Variants of a minibinder against a Tyr recombinase domain-containing protein

The target was a Tyr recombinase domain-containing protein from Alphaproteobacteria.

Target sequence: MRVASEPLRLAIILALWTGQRQGDLLRLPWSAYDGQTIRLKQSKTGARVAVPVGAPLKSALDASKKRGPLILMNTRGRPWTANGFRASWRKACMAAEVSGVTFHDLRGTAVLRLFLAGGTEAEIATITGHSLRDVRSILDSHYFCRDPALAQSAITKLEIARAKKEREK

Starting binder sequence: MSPEEEPFLMIAEELLRFFEENMEIARRRGMSLSPTDVKARILIIKLFIMPLPEEKEEFERRLEEVMR

Computed backbone of the complex, before any changes:
């Protein structure tokens, strides 16, 4: 297999490995990366996050040509504007014949990826800069909470507890 | 293959393998991945990997596994 010539690849990798927002990634300087860790202050929340980079992300960053102070550059070698990035994202989605996915959705994918690998909610929140409530909300959207067997199990437990209380009287 | 491309190929192979494993783990935990998350995974794979003509059928088969 060959690597597809897609200008958004590094941005996608950063989103998946760090769980950071588009705006923070587009402004991420090389000075935030020390070869082992990416450190940044999230513009939306003011939260400081330190994300250790795994071997795949480290290899991609270390092999990248530094064409300016920012990690992410567009095809003309300039910083991405928010509108230019969104336009490029839409073009990529059209070419892939995939609709209904925004770049922001990759934060949720990053959370799920960490959780399914065995990360705790607290570990995930520390890496991505989400609140614990937001991490739980993302994870809750993927559970089968409407399983009738689960509802019946809960009712059965209540009836057992009620029966025990009556016997103790 | 250029030095800049090799790390992306490694990442693409890791992502495809990891996404396949995610489906199994989710089933064990009683989770189902949302349609948006499945679409995001398919998009990422398509943006990273360009199969050679002789690889196309295998690539499509692996994409179907991620979709399952």
């Amino acid at each position: 297999m060959r690597v597809a010539s897609e200008p958004l690849r590094l941005a996608i990798i950063l989103a998946l490995w760090t769980g950071q927002r588009q705006g923070d990634l587009l402004r991420l300087p090389w000075s935030a990366y020390d070869g082992q860790t990416i450190r940044l202050k999230q513009s939306k929340t003011g939260a400081r996050v330190a994300v250790p980079v795994g071997a795949p992300l480290k290899s991609a960053l270390d092999a990248s040509k530094k064409r300016g102070p920012l990690i992410l550059m567009n095809t003309r070698g300039r910083p991405w504007t928010a509108n230019g990035f969104r336009a490029s994202w839409r073009k990529a989605c059209m070419a892939a014949e995939v609709s209904g996915v925004t770049f922001h959705d990759l934060r949720g994918t990053a959370v799920l990826r960490l959780f399914l690998a065995g990360g705790t909610e607290a570990e995930i929140a520390t890496i991505t800069g989400h609140s614990l409530r937001d991490v739980r909300s993302i994870l809750d959207s993927h559970y089968f909470c409407r399983d009738p067997a689960l509802a019946q199990s809960a009712i059965t437990k209540l009836e057992i507890a009620r029966a025990k209380k009556e016997r103790e009287k | 293959m250029s030095p800049e491309e090799e790390p992306f190929l490694m990442i693409a192979e890791e992502l495809l393998r990891f996404f396949e494993e995610n489906m199994e783990i989710a089933r064990r935990r009683g989770m189902s991945l949302s349609p948006t998350d499945v679409k995001a995974r398919i998009l990422i794979i398509k943006l990273f990997i360009m199969p050679l003509p002789e690889e196309k059928e295998e690539f499509e088969r692996r994409l179907e596994e991620v979709m399952r």

All structures and outcomes described here were computational predictions, not laboratory measurements.

(1) Binding to the target under Phe18→Glu was predicted to improve. In helix 1 of the binder, Phe18 had rested against target Arg113 and Ala117. Glutamate gave up the alanine contact but stayed against Arg113 and formed a salt bridge with it, suggesting that an opposite charge suited this arginine better than an aromatic ring did. Binder Arg29 also gained a hydrogen bond to target Tyr143, while binder Met31 and Leu33 met target Phe144 and Tyr143, respectively. This mutant became the best design so far.

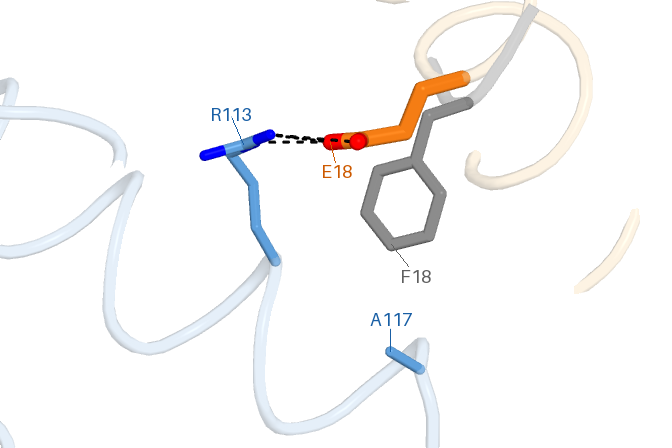
Phe18→Glu beside target Arg113 and Ala117, with the old side chain in gray, the new one in orange and target residues in blue. Each close-up shows one of several predicted models, with close polar atoms joined by dashes; the description keeps to bonds found in a majority of the models.

(2) Our calculations indicated that Pro7→Leu favored complex formation with the target. Both side chains, early in binder helix 1, lay against target Ser59, so a change of partner did not explain the gain. Leucine may have offered more nonpolar surface, or steadied the helix by supplying the backbone amide hydrogen that proline lacks. Elsewhere, binder Ser34 gained a hydrogen bond to target His142 and binder Met50 reached target Met1, although binder Glu4 approached the similarly charged target Glu6. The swap was carried forward with Glu18.

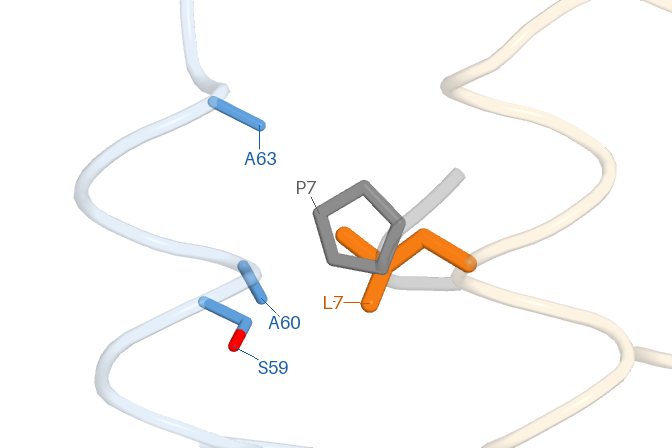
Pro7→Leu with target Ser59, Ala60 and Ala63.

(3) With the binder carrying Glu64→Asp, the complex was expected to be about as stable as that of the best design so far. Neither residue made a lasting target contact from this position in helix 3, which probably left a shorter acid with little to disturb. Contacts shifted around the target's N-terminus without evident benefit, and Glu64 was retained.

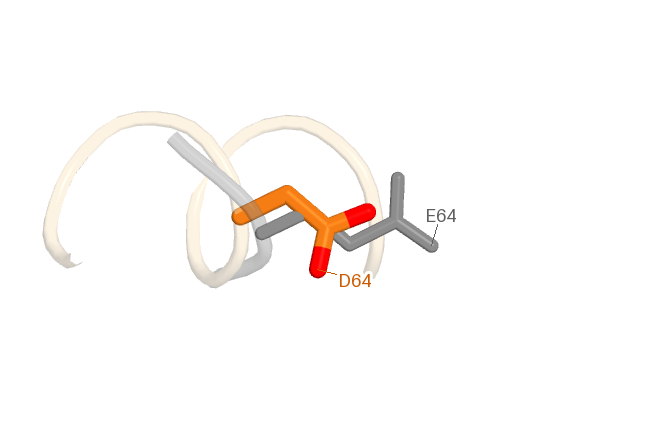
Glu64→Asp, with no target residue near enough to be drawn.

(4) Predicted binding under Leu15→Met was preserved. Leu15, in binder helix 1, had packed against target Leu16 and Trp17, whereas methionine only grazed Leu16. Binder Ile11 also lost its contact with target Trp17. The more flexible side chain thus seemed to fit this nonpolar patch less closely, though new contacts elsewhere, including a backbone hydrogen bond between binder Phe48 and target Ala4, may have compensated. The swap was not kept.

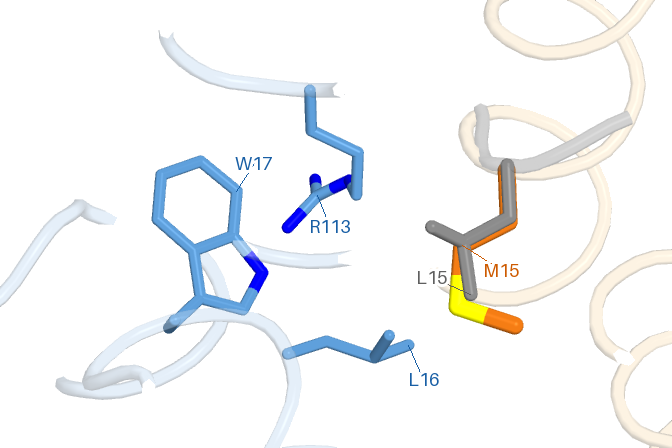
Leu15→Met with target Leu16, Trp17 and Arg113.

(5) The calculations indicated that Met31→Lys was neutral toward complex formation. Met31, in the loop after binder helix 1, had touched target Tyr143, Phe144 and Leu150. Lysine kept both aromatic partners and exchanged Leu150 for Cys145, presumably because the hydrocarbon part of its side chain could stand in for methionine. The best design so far was unchanged.

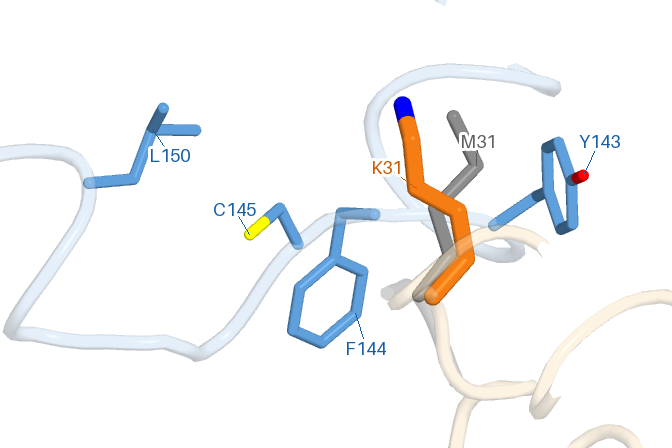
Met31→Lys with target Tyr143, Phe144, Cys145 and Leu150.

(6) Once the binder acquired Phe8→Tyr, the modelled complex was about as stable as before. The ring on helix 1 still lay against target Arg9 and Ile13, and tyrosine additionally reached target Val3 and Ala60. This wider footprint brought no clear advantage, suggesting that the ring common to both residues already supplied the useful packing. Phe8 stayed.

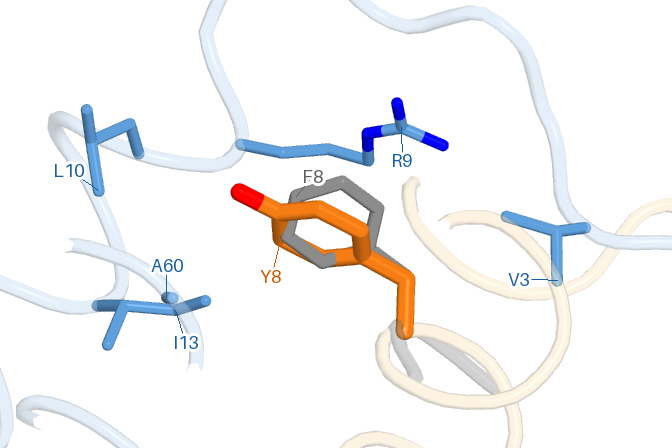
Phe8→Tyr with target Val3, Arg9, Leu10, Ile13 and Ala60.

(7) Binding under Lys39→Thr was predicted to be maintained. From binder helix 2, lysine had contacted target Val101 and donated a hydrogen bond to the backbone of target Ser99. The shorter threonine lost that bond but kept the valine contact, which binder Ala40 now shared. The hydrogen bond therefore appeared dispensable, or was offset by the added packing. The swap was not carried forward.

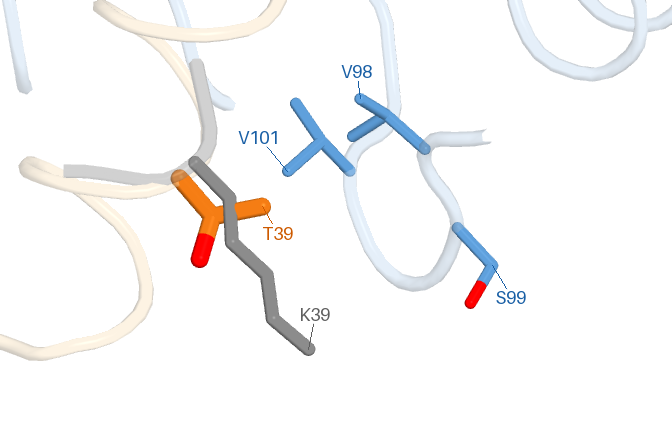
Lys39→Thr with target Val98, Ser99 and Val101.

(8) In our calculations, Glu5→Asp neither favored nor disfavored complex formation. Glu5, near the start of binder helix 1, had leaned on target Arg2. Aspartate instead touched target Val3 and formed a salt bridge with target Arg9. An ion pair must repay the cost of displacing water from both charges, which may be why this one yielded no net gain. Glu5 was retained.

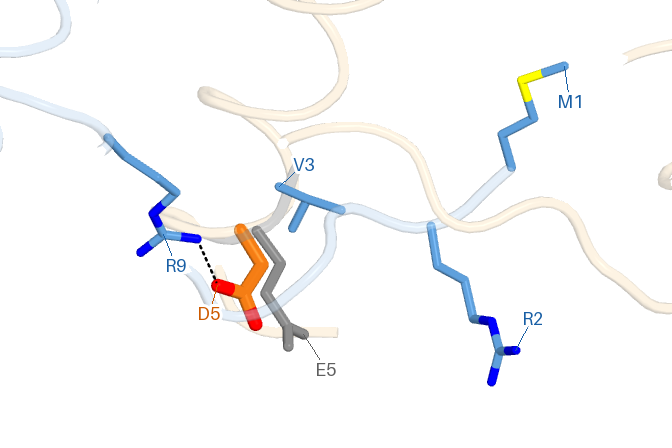
Glu5→Asp with target Met1, Arg2, Val3 and Arg9.

(9) With Leu47→Ile in the binder, the complex was expected to be roughly as stable as before. This helix 2 position kept its contact with target Ala92 and traded target Ala4 for Ile12, while the hydrogen bond from binder Ser34 to target His142 was lost. The two isomers seemed similarly suited to these nonpolar neighbors, and Leu47 remained.

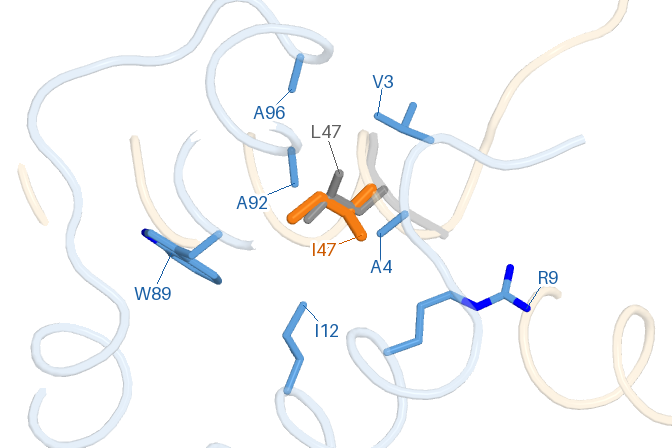
Leu47→Ile amid target residues including Ala4, Ile12, Trp89 and Ala92.

(10) Computed binding under Asn22→Gln was essentially unchanged. Both amides, on binder helix 1, rested against target Leu116, and the longer glutamine also formed a hydrogen bond to the backbone of target Arg113. Binder Leu33, however, lost contact with target Tyr143. The gain and loss may have cancelled, or both may have been minor. The mutant was set aside.

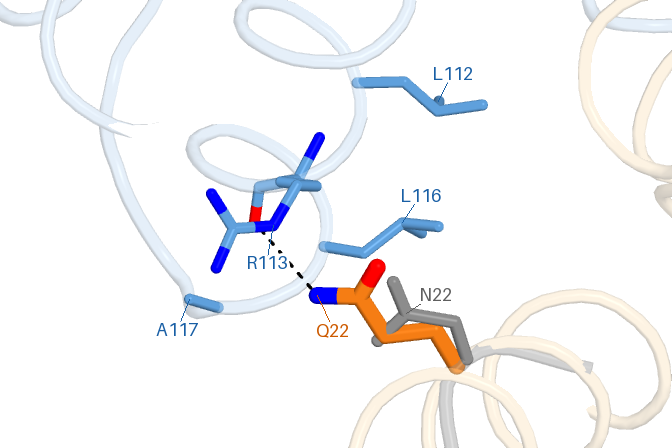
Asn22→Gln with target Leu112, Arg113, Leu116 and Ala117.

(11) Our calculations indicated that Met31→Glu had little effect on complex formation. In the binder loop, glutamate lost methionine's contact with target Leu150 but stayed against target Tyr143 and Phe144, adding a hydrogen bond to the tyrosine. Binder Ser34 lost a hydrogen bond to target His142. Since lysine had fared similarly, the site appeared to have no strong charge preference. Met31 was kept.

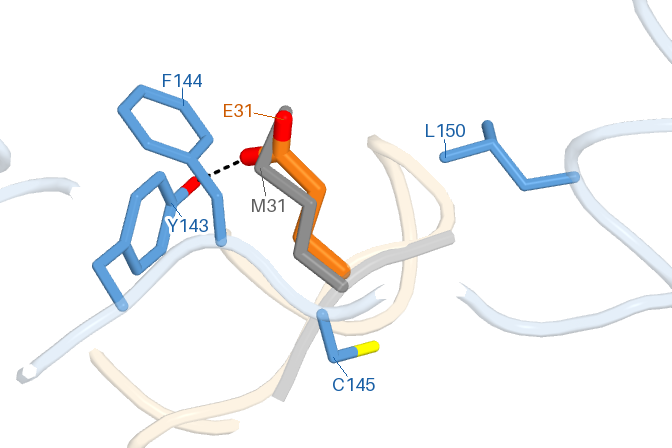
Met31→Glu with target Tyr143, Phe144, Cys145 and Leu150.

(12) A binder bearing Arg29→Lys was predicted to form a complex of similar stability. Arginine, at the end of helix 1, had formed a hydrogen bond with target Tyr143, whereas lysine kept the positive charge but merely brushed target Leu150. Binder Ser34 again lost a hydrogen bond to target His142. Neither bond seemed essential, but the swap offered no advantage and was dropped.

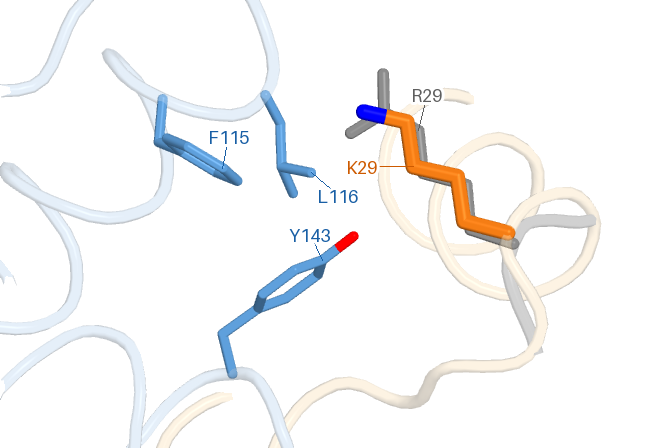
Arg29→Lys with target Phe115, Leu116 and Tyr143.

(13) Binding under Met31→Gly was preserved in the prediction. Removing this binder side chain reduced its packing against target Tyr143, Phe144 and Leu150 to a glancing contact with Phe144, and a hydrogen bond between binder Ser34 and target His142 disappeared. Together with the lysine and glutamate mutants, this suggested that the side chain at position 31 contributed little, however well placed it looked. The best design so far kept methionine.

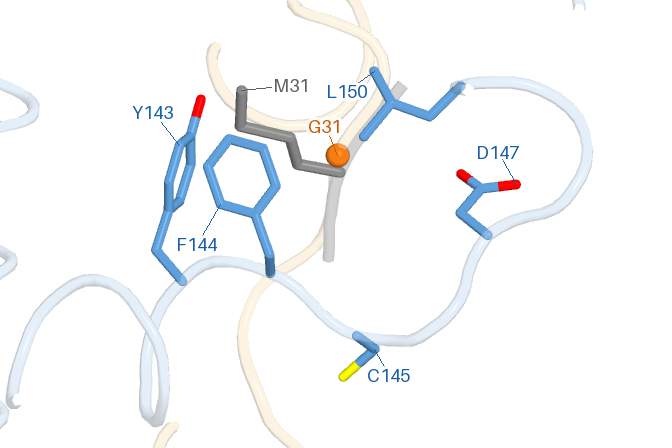
Met31→Gly with target Tyr143, Phe144, Cys145, Asp147 and Leu150.

(14) By our calculations, Ser32→Lys was neutral toward complex formation. Serine in the binder loop had only skimmed target His142, Tyr143 and Cys145. Lysine did likewise and also approached target Asp147, but formed no salt bridge, perhaps remaining too mobile to pair with it. Binder Arg41 no longer lay close to the like charge of target Arg113, with no evident benefit. Ser32 was retained.

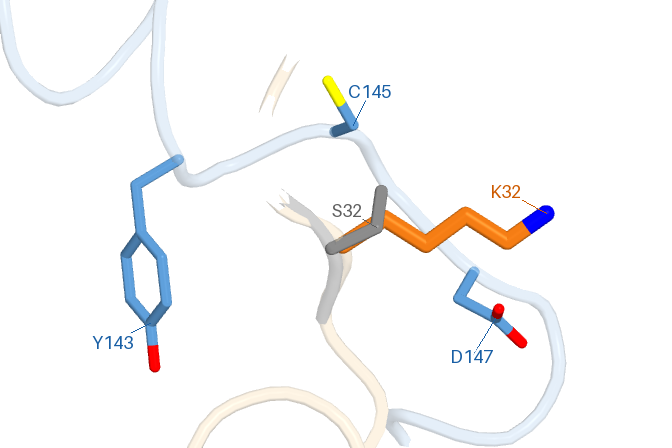
Ser32→Lys with target Tyr143, Cys145 and Asp147.

(15) When the binder acquired Ser34→Asn, the modelled complex remained about as stable. Both loop residues lay against target His142 and formed a backbone-to-backbone hydrogen bond with it. Asparagine replaced serine's additional bond to His142 with one to the backbone of target Ser141, against which it also packed. The shared backbone pairing may have made these small polar side chains interchangeable. The swap was not adopted.

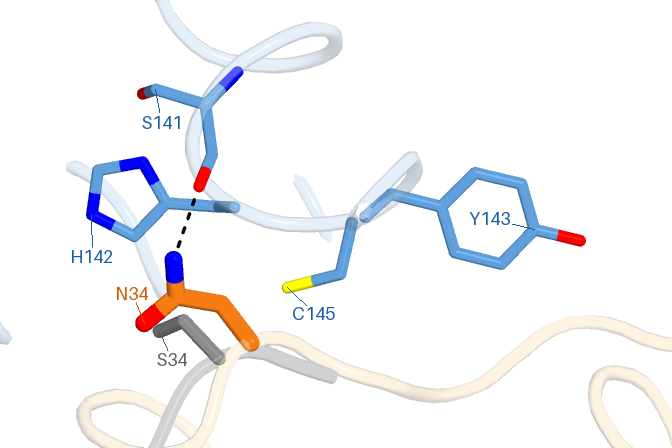
Ser34→Asn with target Ser141, His142, Tyr143 and Cys145.

(16) Binding under Glu4→Phe was predicted to stay much the same. Glu4, in binder helix 1, had sat near target Glu6, bringing two negative charges together. Phenylalanine removed that pairing while touching target Glu6 and Ala63, and binder Glu5 gained a salt bridge with target Arg9. The repulsion had probably been mild, perhaps because water screened it at this end of the helix. Glu4 stayed.

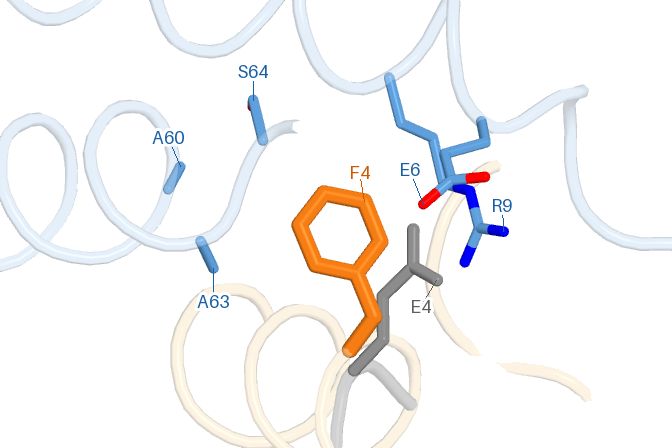
Glu4→Phe with target Glu6, Arg9, Ala60, Ala63 and Ser64.

(17) The calculations indicated that Leu52→Lys made little difference to complex formation. In the loop after binder helix 2, neither leucine nor lysine held a persistent contact with the target, which probably explained why a charge was tolerated. Contacts gained along helix 1, including one between binder Leu7 and target Ala60, did not lift the mutant above the best design so far, and it was set aside.

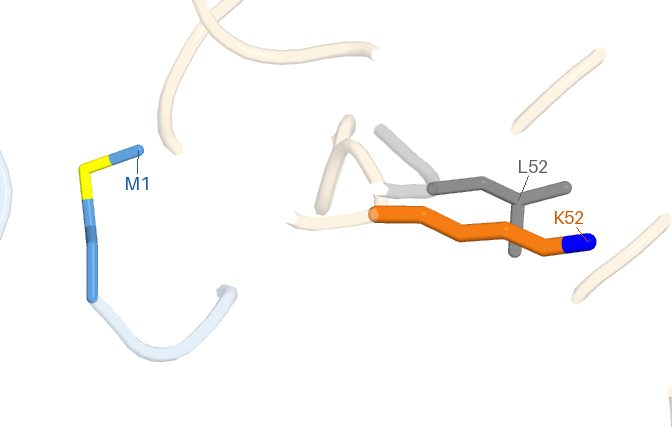
Leu52→Lys with target Met1.

(18) With the binder carrying Ile44→Ala, the complex was predicted to be more stable. Ile44, in helix 2, had packed against target Ile12, Leu16 and Leu106, whereas alanine only lightly touched the first two. Binder Leu7, Met10 and Lys39 gained contacts with target Ala60, Pro56 and Val98, respectively, while binder Phe8, Ile11 and Arg41 lost theirs with target Ile13, Trp17 and Thr109. The reduced local packing did not explain the improvement. The branched isoleucine may have kept the helices from settling against the target, or alanine's strong helical preference may have steadied helix 2. This mutant became the best design so far.

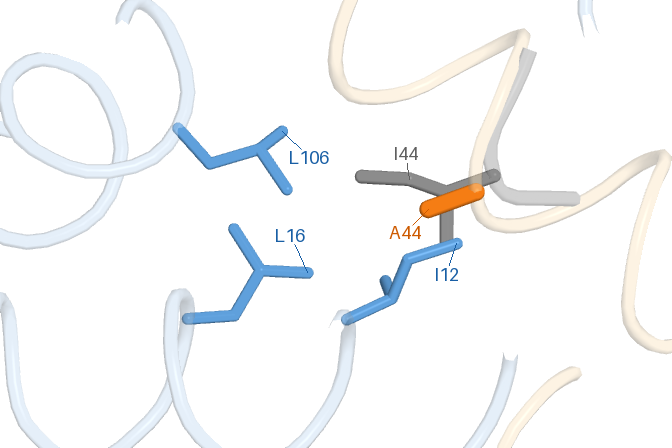
Ile44→Ala with target Ile12, Leu16 and Leu106.

(19) Predicted binding under Ile25→Leu was preserved relative to the Ala44 design. Both side chains, on binder helix 1, made only marginal contact with target Leu116, so moving the branch point presumably altered little at the interface. Ile25 was retained.

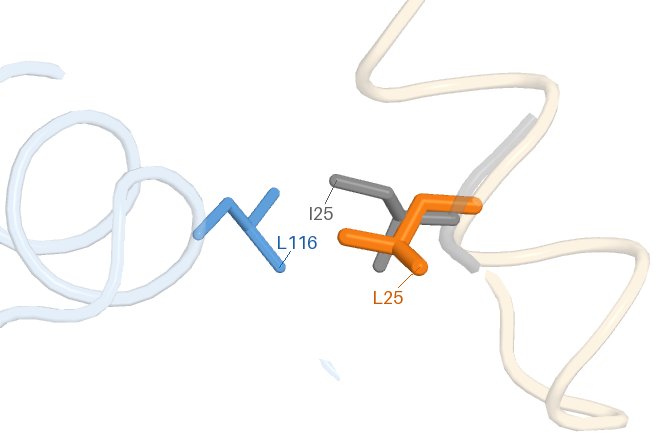
Ile25→Leu with target Leu116.

The best design overall was Pro7→Leu/Phe18→Glu/Ile44→Ala. It ranked far above the starting binder in the predictions, and its interface was modelled with confidence.

Final binder sequence: MSPEEELFLMIAEELLREFEENMEIARRRGMSLSPTDVKARILAIKLFIMPLPEEKEEFERRLEEVMR

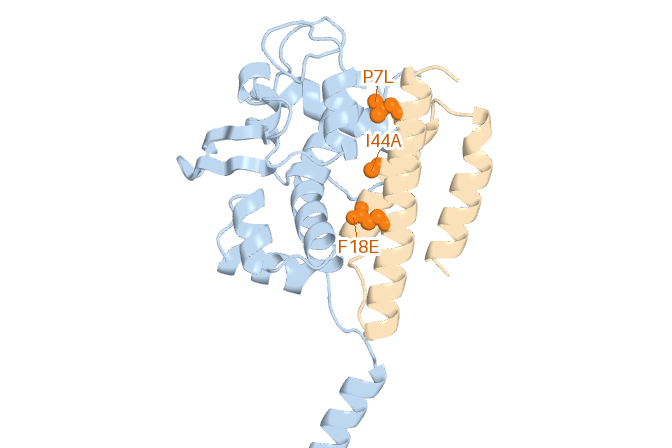
The whole final complex, with the target in pale blue, the binder in pale orange and the side chains from Pro7→Leu/Phe18→Glu/Ile44→Ala as orange spheres.

Against this target, the predictions favored three binder features, each supported by a single swap: an acidic side chain at position 18 to pair with target Arg113, a helix-forming leucine at position 7 beside target Ser59 and Ala60, and a small alanine at position 44 opposite target Ile12 and Leu16.

Nonpolar side chains carried much of the remaining modelled interface. On helix 1, binder Phe8 lay against target Arg9, binder Ile11 against target Ile13 and Pro56, and binder Leu15 against target Leu16 and Trp17. On helix 2, binder Leu43 met target Trp89, Cys93 and Val98, binder Leu47 met target Ala92, and binder Phe48 met target Arg9 and Ile13. Similar aromatic or aliphatic residues were accepted at positions 8, 15 and 47. Among the polar contacts, the binder backbone at positions 32 and 34 paired with that of target Phe144 and His142, while binder Asp37 and Lys46 formed hydrogen bonds with target Thr109 and the backbone of target Ala96. Binder positions 11, 37, 43, 46 and 48 were never varied, so the case for their side chains rested on the modelled contacts alone.

The binder residues to avoid, by comparison with their replacements, were proline at position 7, phenylalanine at 18 and isoleucine at 44. The predictions were largely indifferent to the side chains tried at loop positions 31, 32 and 34 and at positions away from the target. They favored a suitable charge and size at particular sites over simply adding hydrogen bonds or filling every nonpolar patch.